Engineer: The site on this bacterial AMIN domain-containing protein mixes aromatic side chains with charged residues and backbone groups, spread over strands and loops. How can a 69-residue minibinder cover the greasy parts while satisfying the polar ones?

The target sequence is MMARFLGAALLCTLTLTGAQSAVAQSMEDEVKDMSWIGFQQFKEVSRVLVRTTEPVKYKVDTSKPNLVTLILENVNVPLKNNTRQLDTRFFDSPVRYIQPKVIEGPSPSVRIDIYLRRQVPFKEVQNDNVLSLDFQRQ

The starting binder is SEEEILEQGDFFLEQFEEGTMNPSELSPKELKNIVRFYEEEVAPLTKDPEKLKRYEALVEEIKKILKNQ

The predicted pose of the binder on its target:
């Protein structure tokens, strides 16, 4: 008689633990806004930069020659002006032009294609709400 | 397109006016390309006289730098 009641108590404890973990994850998936995209030419670097309302998750894809693709995950572009193509051909820069595009889906993302004249090293830096790619000018 | 030219003109004007892009850090070739862009493409499309004055002030600053090179 006593052995039949001990197994039921253990099953109830295991189910409560899983639910708490799922709730904690959903709070980090809030969509952020890209408020600005730009280009800055300095003596030593050509900088492509993005300002967001909060720090964002991003990926950088360098699989194609002379193209660096920056993907901002879980990001909207509320102002139409921030989807404009930036033509940098006037500068003596490895960057030719920058083409942002909003990728539609259940979780929006922003794809930023940075077209290069030639392959050059670059650094990725995210400080607070500003993400930059600093290309060497060589 | 004309809208893209005006948007590019506004973008770089703001960068120069805010000081986030400094003409003295640019090469003579880059400075000449910027002057050509504003005089030949942006200014002819600009209807706002206050904006036109700002473009002209930037071009004058750049030409002064070029003259001193």
């Amino acid at each position: 008689m006593m052995a039949r009641f001990l197994g039921a108590a253990l099953l109830c404890t295991l189910t409560l633990t899983g639910a708490q973990s799922a709730v904690a994850q959903s709070m980090e998936d809030e969509v952020k806004d890209m408020s600005w995209i730009g280009f800055q030419q300095f003596k030593e670097v050509s900088r492509v930069l993005v300002r967001t309302t909060e720090p964002v998750k991003y990926k950088v894809d360098t699989s194609k020659p002379n193209l660096v693709t920056l993907i901002l995950e879980n990001v909207n572009v509320p102002l139409k002006n921030n989807t404009r193509q930036l033509d940098t051909r006037f500068f003596d820069s490895p960057v030719r032009y920058i083409q942002p595009k909003v990728i539609e889906g259940p979780s929006p993302s922003v794809r930023i294609d940075i077209y290069l004249r030639r392959q050059v090293p670059f650094k990725e830096v995210q400080n607070d709400n500003v993400l930059s790619l600093d290309f060497q000018r060589q | 397109s004309e809208e893209e030219i005006l948007e590019q003109g506004d973008f770089f004007l703001e960068q120069f006016e805010e000081g986030t892009m400094n003409p003295s850090e640019l090469s003579p070739k880059e400075l000449k390309n910027i002057v050509r862009f504003y005089e030949e493409e942006v200014a002819p499309l600009t209807k706002d006289p206050e904006k036109l004055k700002r473009y002209e002030a930037l071009v004058e600053e750049i030409k002064k730098i070029l003259k001193n090179q």

Analyst: Each trial tackles that by mutating the best design so far, which we call the reference. Every structure and outcome here is a model's prediction, untested by experiment. The starting design has no reliably placed binding pose.

Engineer: How would you describe the impact of K32R, in the binder's second helix?

Analyst: Negligible, most likely. Arginine keeps lysine's positive charge, and the modelled pose remains uncertain, so there are no contacts to interpret. The starting design stays the reference.

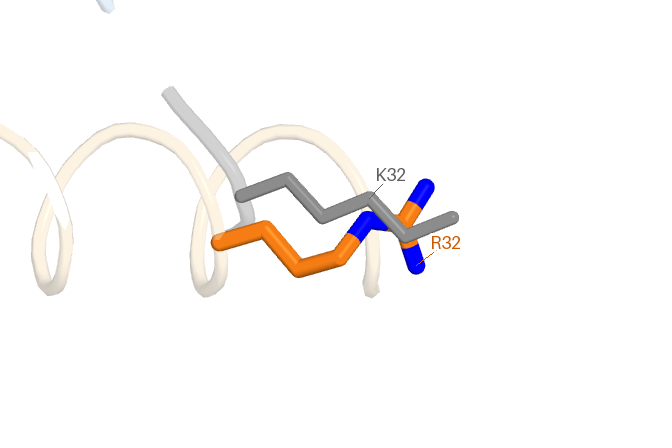
K32R has no target residue near enough to draw; close-ups show the old side chain in gray, the new one in orange and target residues in blue. Each close-up shows one of several predicted models, with close polar atoms joined by dashes; only those that persist from model to model count as bonds in the text.

Engineer: Where does the variant with M21Q and L31K stand relative to the reference?

Analyst: Ahead of it, by prediction, and a defined pose emerges. Gln21, in the binder's loop between the helices, rests against the target's Gln41 and hydrogen-bonds to its backbone. An amide can pair with a strand's backbone in a way methionine cannot. Lys31, in the second helix, makes no lasting target contact, but the mutations arrive together, so neither can claim the gain. Both are carried forward.

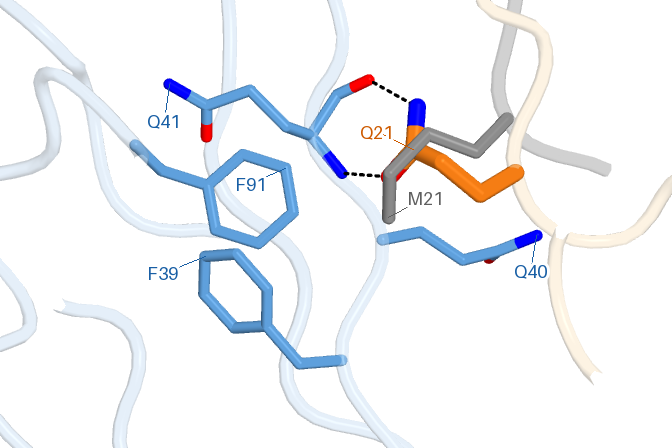
M21Q is shown with the target's Phe39, Gln40, Gln41 and Phe91.

Engineer: Does T46I reduce the binder's affinity?

Analyst: Yes, it is predicted to. Neither threonine nor isoleucine holds a target contact at this loop position. Elsewhere, the binder's Gln15 gains a hydrogen bond to the backbone of target Phe39, while its Phe11 leaves target Arg84. These distant shifts offer no clear explanation, and Thr46 stays.

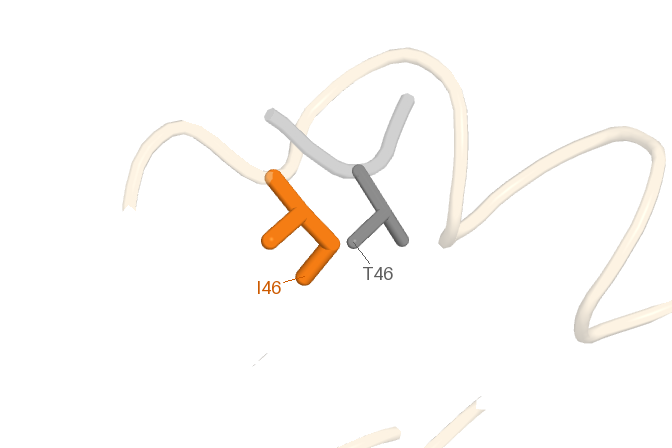
T46I is shown, with no target residue close enough to appear.

Engineer: Do S1N and E18H together compromise binding?

Analyst: Yes, in the model they do. The binder's first residue stays out of the interface either way. In the first helix, His18 leans against target Trp36, where glutamate had no stable partner. Binder Gln15 gains a hydrogen bond to the backbone of target Ile37, and binder Phe11 again loses Arg84. Added contacts need not mean a better design, and the blame cannot be divided. The pair is dropped.

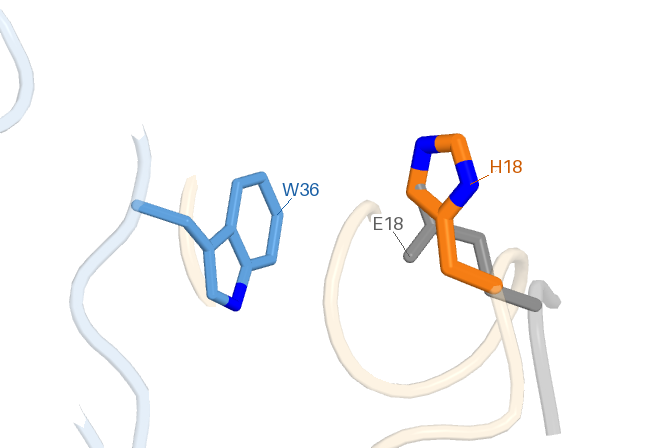
E18H is shown beside the target's Trp36.

Engineer: What is the impact of F12L with F37Y?

Analyst: Negative, most likely. In the binder's first helix, Leu12 touches target Phe90 and Phe91, as phenylalanine did. In the second, Tyr37 keeps the old ring's contact with Phe90. Binder Gln21 picks up Phe91, and Phe11 loses Arg84. A smaller, nonaromatic residue at 12 may cover the target's rings less well, but this pair cannot establish that. Neither is kept.

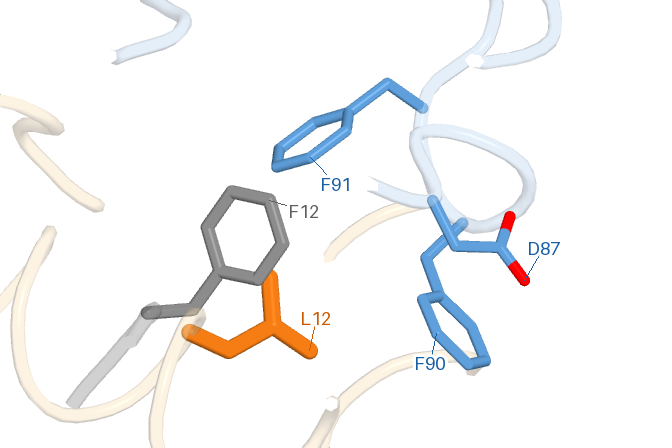
F12L is shown with the target's Asp87, Phe90 and Phe91.

Engineer: Where does E7R stand against the reference?

Analyst: Ahead, according to the prediction. Glu7, in the binder's first helix, lay against target Arg84. Arg7 does too, despite bringing like charges together, and adds a hydrogen bond to the backbone of target Gln85. Binder Phe12 gains target Leu86, while Phe11 gives up Arg84. Arginine's reach and hydrogen-bond donors may outweigh the repulsion. Arg7 joins the reference.

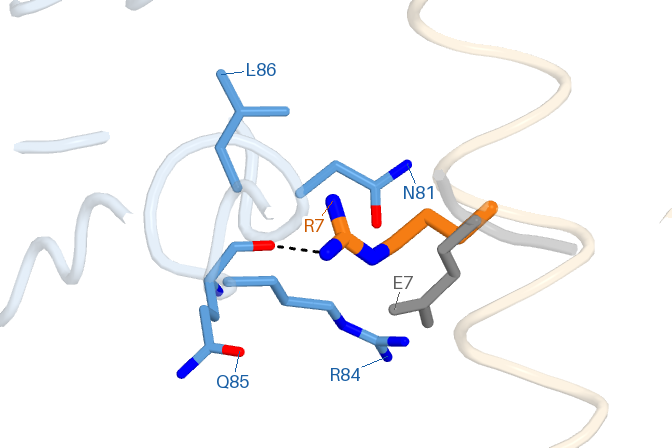
E7R is shown with the target's Asn81, Arg84, Gln85 and Leu86.

Engineer: Does E25I reduce affinity?

Analyst: Yes, the computed affinity falls. Glu25, in the binder's connecting loop, sits against target Phe42 and hydrogen-bonds to the backbone of Lys43. Isoleucine keeps the Phe42 contact, but its side chain cannot form that bond, which plausibly accounts for the loss. Glu25 stays.

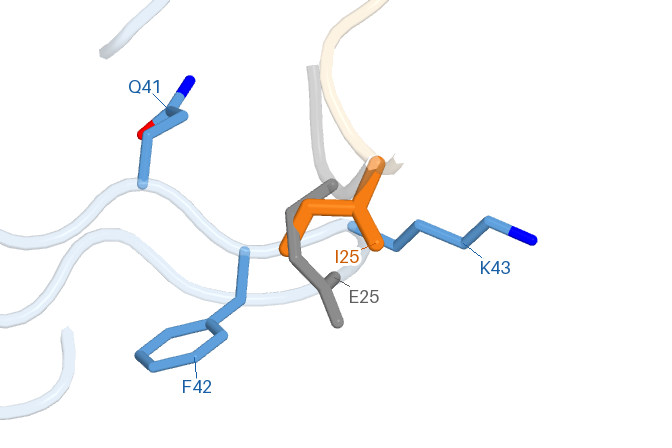
E25I is shown with the target's Gln41, Phe42 and Lys43.

Engineer: Does Q8N compromise binding?

Analyst: No, it is a predicted improvement. Both amides, on the binder's first helix, touch target Asp87 and hydrogen-bond to its backbone. With the shorter asparagine, binder Phe11 regains Arg84 and Phe12 meets target Phe39, although Phe12 loses Leu86 and Arg7 loses its bond to Gln85. Perhaps the shorter link seats the helix better. Asn8 is carried forward.

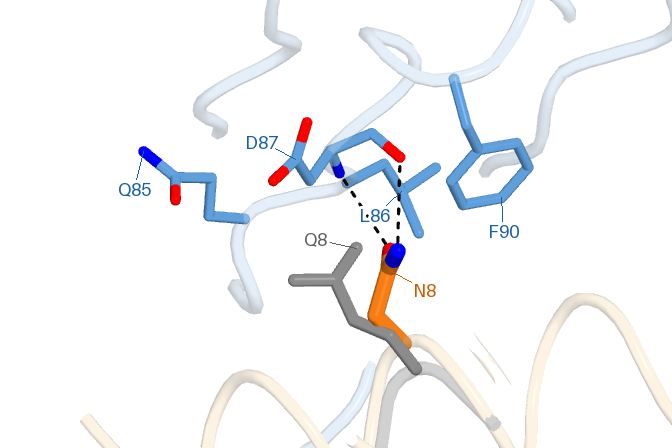
Q8N is shown with the target's Gln85, Leu86, Asp87 and Phe90.

Engineer: How would you describe the impact of E25R with N33D?

Analyst: Strongly negative, most likely, and the pose becomes unreliable. Binder Glu25 had engaged Phe42 and the Lys43 backbone. Asn33, in the binder's second helix, had rested against target Phe90 and hydrogen-bonded to its backbone. Arginine reverses the charge at 25, and aspartate removes the side-chain donor at 33. Either could be damaging, and both are discarded.

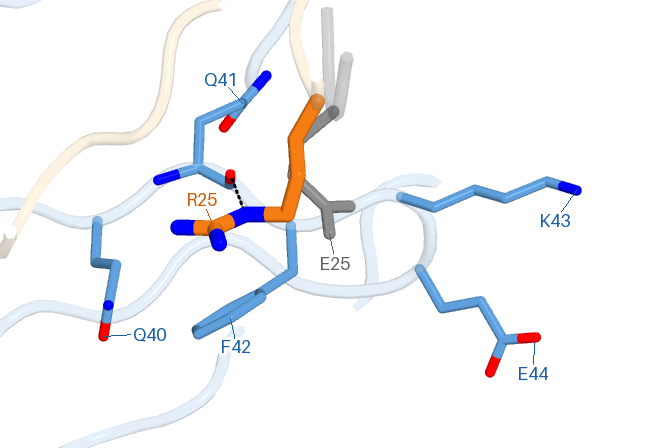
E25R is shown with the target's Gln40, Gln41, Phe42, Lys43 and Glu44.

Engineer: Where does F11V stand?

Analyst: Far behind the reference in predicted binding. Phe11 extends from the binder's first helix to the target's Trp36, Gly38, Arg84 and Leu86. Valine reaches only Leu86. Glycine's lack of a side chain leaves room over the strand, which a broad ring presumably fills and valine cannot. Phe11 stays.

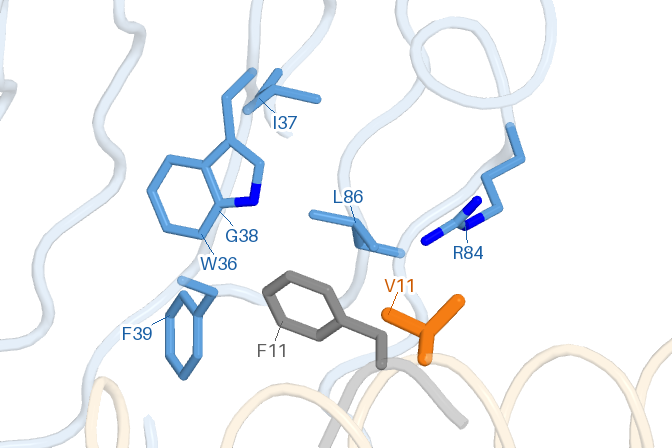
F11V is shown with the target's Trp36, Ile37, Gly38, Phe39, Arg84 and Leu86.

Engineer: Do F11M and N33A together reduce affinity?

Analyst: Yes, the model has it falling sharply. Met11, though longer than valine, also retains only target Leu86. Ala33 merely grazes target Phe90 and loses the hydrogen bond to its backbone. Binder Gln15 gains a bond to the Phe39 backbone and binder Ile34 reaches Phe91, evidently without compensating. The result fits a need for the ring at 11, but the change at 33 may contribute. Neither is kept.

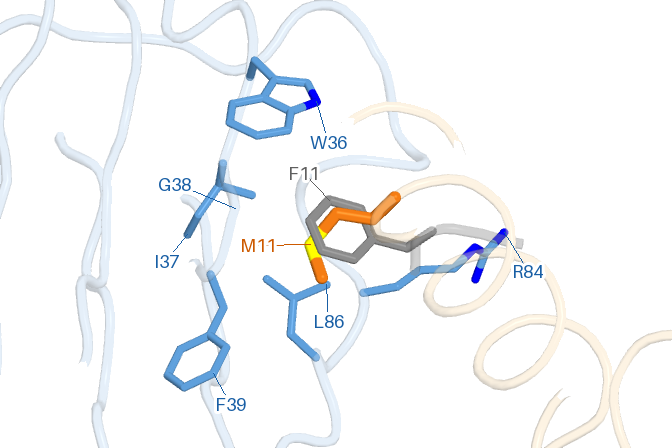
F11M is shown with the target's Trp36, Ile37, Gly38, Phe39, Arg84 and Leu86.

Engineer: Does I34Y compromise binding?

Analyst: Yes, severely, in the prediction. Ile34, in the binder's second helix, nestles against target Phe90, whereas tyrosine finds no consistent target contact. The pose moves, separating binder Glu25 from Phe42 and Lys43, and binder Leu26 from Gln41. The larger ring probably does not fit the original arrangement. Ile34 stays.

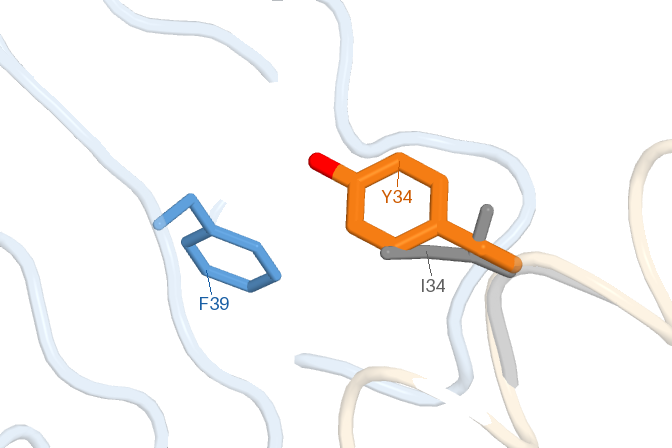
I34Y is shown with the target's Phe39, with the old binder laid onto the new pose.

Engineer: What is the impact of E18H with F37Y?

Analyst: Positive, most likely. Binder residue 18 has no persistent target contact as either glutamate or histidine, and Tyr37 lies against target Phe90 just as phenylalanine did. The contacts do not explain the gain. Each mutation appeared earlier in a losing pair, with a different partner and reference, so a pair's result is no verdict on its members. Both are carried forward.

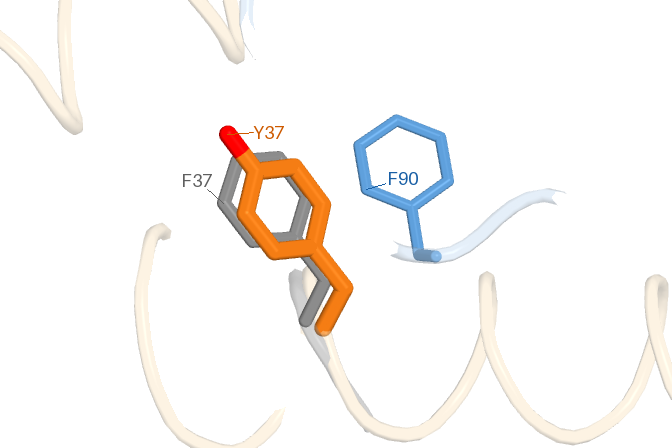
F37Y is shown beside the target's Phe90.

Engineer: Where does the variant with Q21L and E30N stand?

Analyst: Far behind the reference, as modelled. Leu21 trades the binder's contact and backbone hydrogen bond with Gln41 for contacts with target Gln40 and Phe91. Glu30, in the binder's second helix, had a hydrogen bond to Gln41 and a salt bridge to target Arg137. Neutral Asn30 loses both, though it still touches Phe91 and Asp92 and bonds to the Asp92 backbone. Binder Glu25 also loses Phe42 and Lys43, and Asn33 loses its bond to Phe90. The polar network seems to unravel, with neither mutation isolated as the cause. Both are dropped.

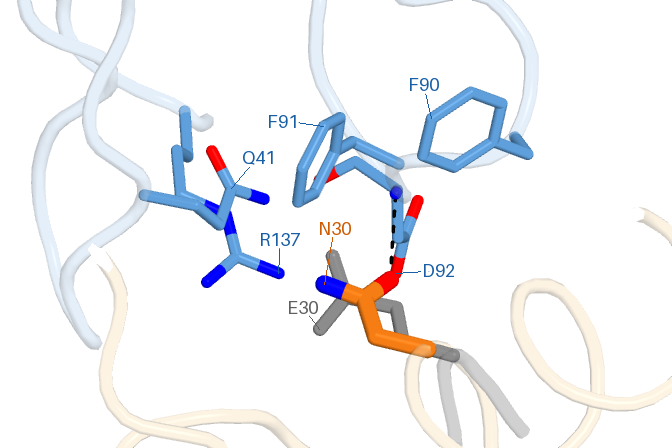
E30N is shown with the target's Gln41, Phe90, Phe91, Asp92 and Arg137.

Engineer: Does E30D reduce affinity?

Analyst: No, predicted affinity is about unchanged. Asp30 preserves the Arg137 salt bridge and the hydrogen bonds to Gln41 and the Asp92 backbone, while nestling against Gln41 instead of Phe91 and Asp92. Binder Thr20 meets Gln40 and binder Lys29 meets Asp92, but Glu25 loses its Lys43 bond. This suggests that charge matters more than length at 30. With no gain, the reference keeps Glu30.

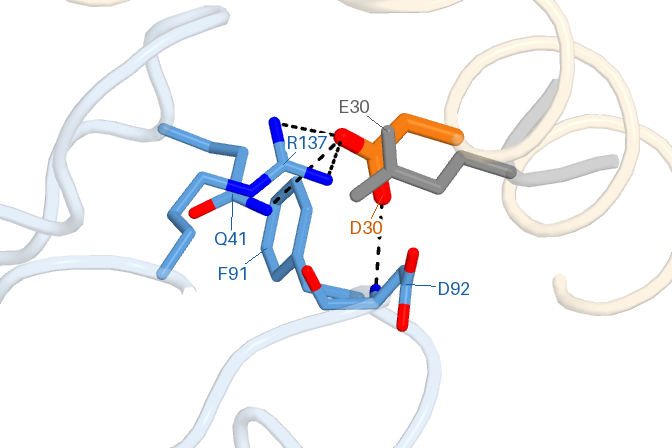
E30D is shown with the target's Gln41, Phe91, Asp92 and Arg137.

Engineer: Does L26F compromise binding?

Analyst: Yes, the predicted loss is large. Both residues touch target Gln41 and Phe91 from the binder's connecting loop, but their neighbours change. With phenylalanine, binder Gln21 stops resting against Gln41, touches Gln40 and bonds to the Phe39 backbone, while Glu25 loses Phe42 and Lys43. The extra bulk probably displaces the loop. Leu26 stays.

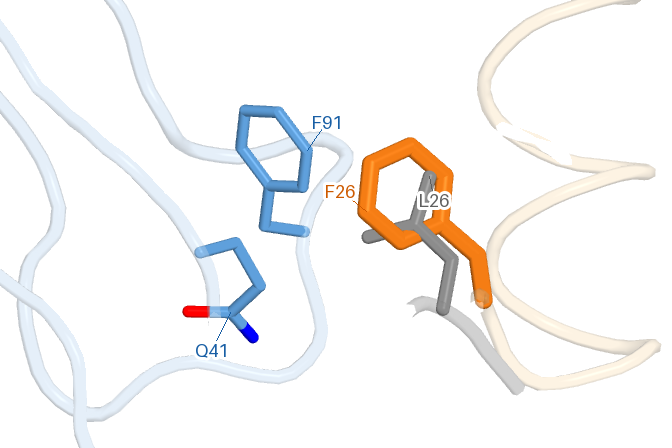
L26F is shown with the target's Gln41 and Phe91.

Engineer: Which design comes out best overall?

Analyst: The one carrying E7R, Q8N, E18H, M21Q, L31K and F37Y. It is predicted to bind far better than the start, with a confidently modelled interface.

Its sequence is SEEEILRNGDFFLEQFEHGTQNPSELSPKEKKNIVRYYEEEVAPLTKDPEKLKRYEALVEEIKKILKNQ

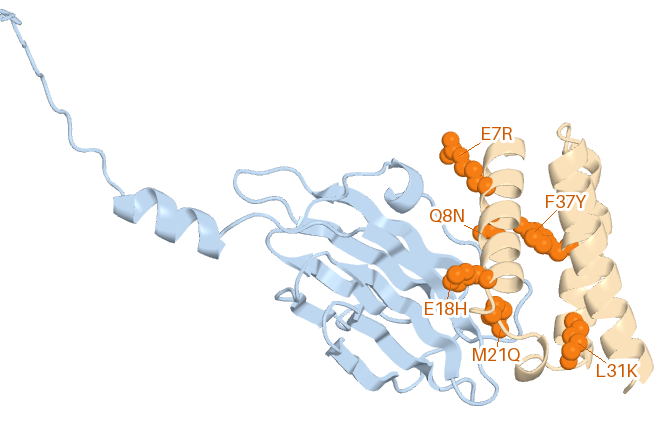
The final complex shows the target in pale blue and the binder in pale orange, with side chains that differ from the start as orange spheres.

Engineer: So what does this target want from a binder?

Analyst: The predictions favor hydrophobic side chains of the right size. The binder's Phe11 covers target Trp36, Gly38 and Leu86, with Gln15 also against Trp36, and its Phe12 meets target Phe39, Phe90 and Phe91. Binder Leu26 fits against Gln41 and Phe91, while Ile34 and Tyr37 meet Phe90.

Around these, they favor polar groups that reach the target's backbone: binder Asn8 to Asp87, Gln21 to Gln41, Glu25 to Lys43 and Asn33 to Phe90. The backbone of binder Thr20 also bonds to target Gln40. Either acid serves at binder position 30, facing Arg137, and arginine is preferred to glutamate at 7 despite the nearby Arg84.

They argue against losing the ring at binder position 11, putting bulky aromatics at 26 or 34, and placing isoleucine at 25 or 46. Stripping the polar partners at 21, 30 and 33 also looks risky, though that evidence comes only from paired mutations.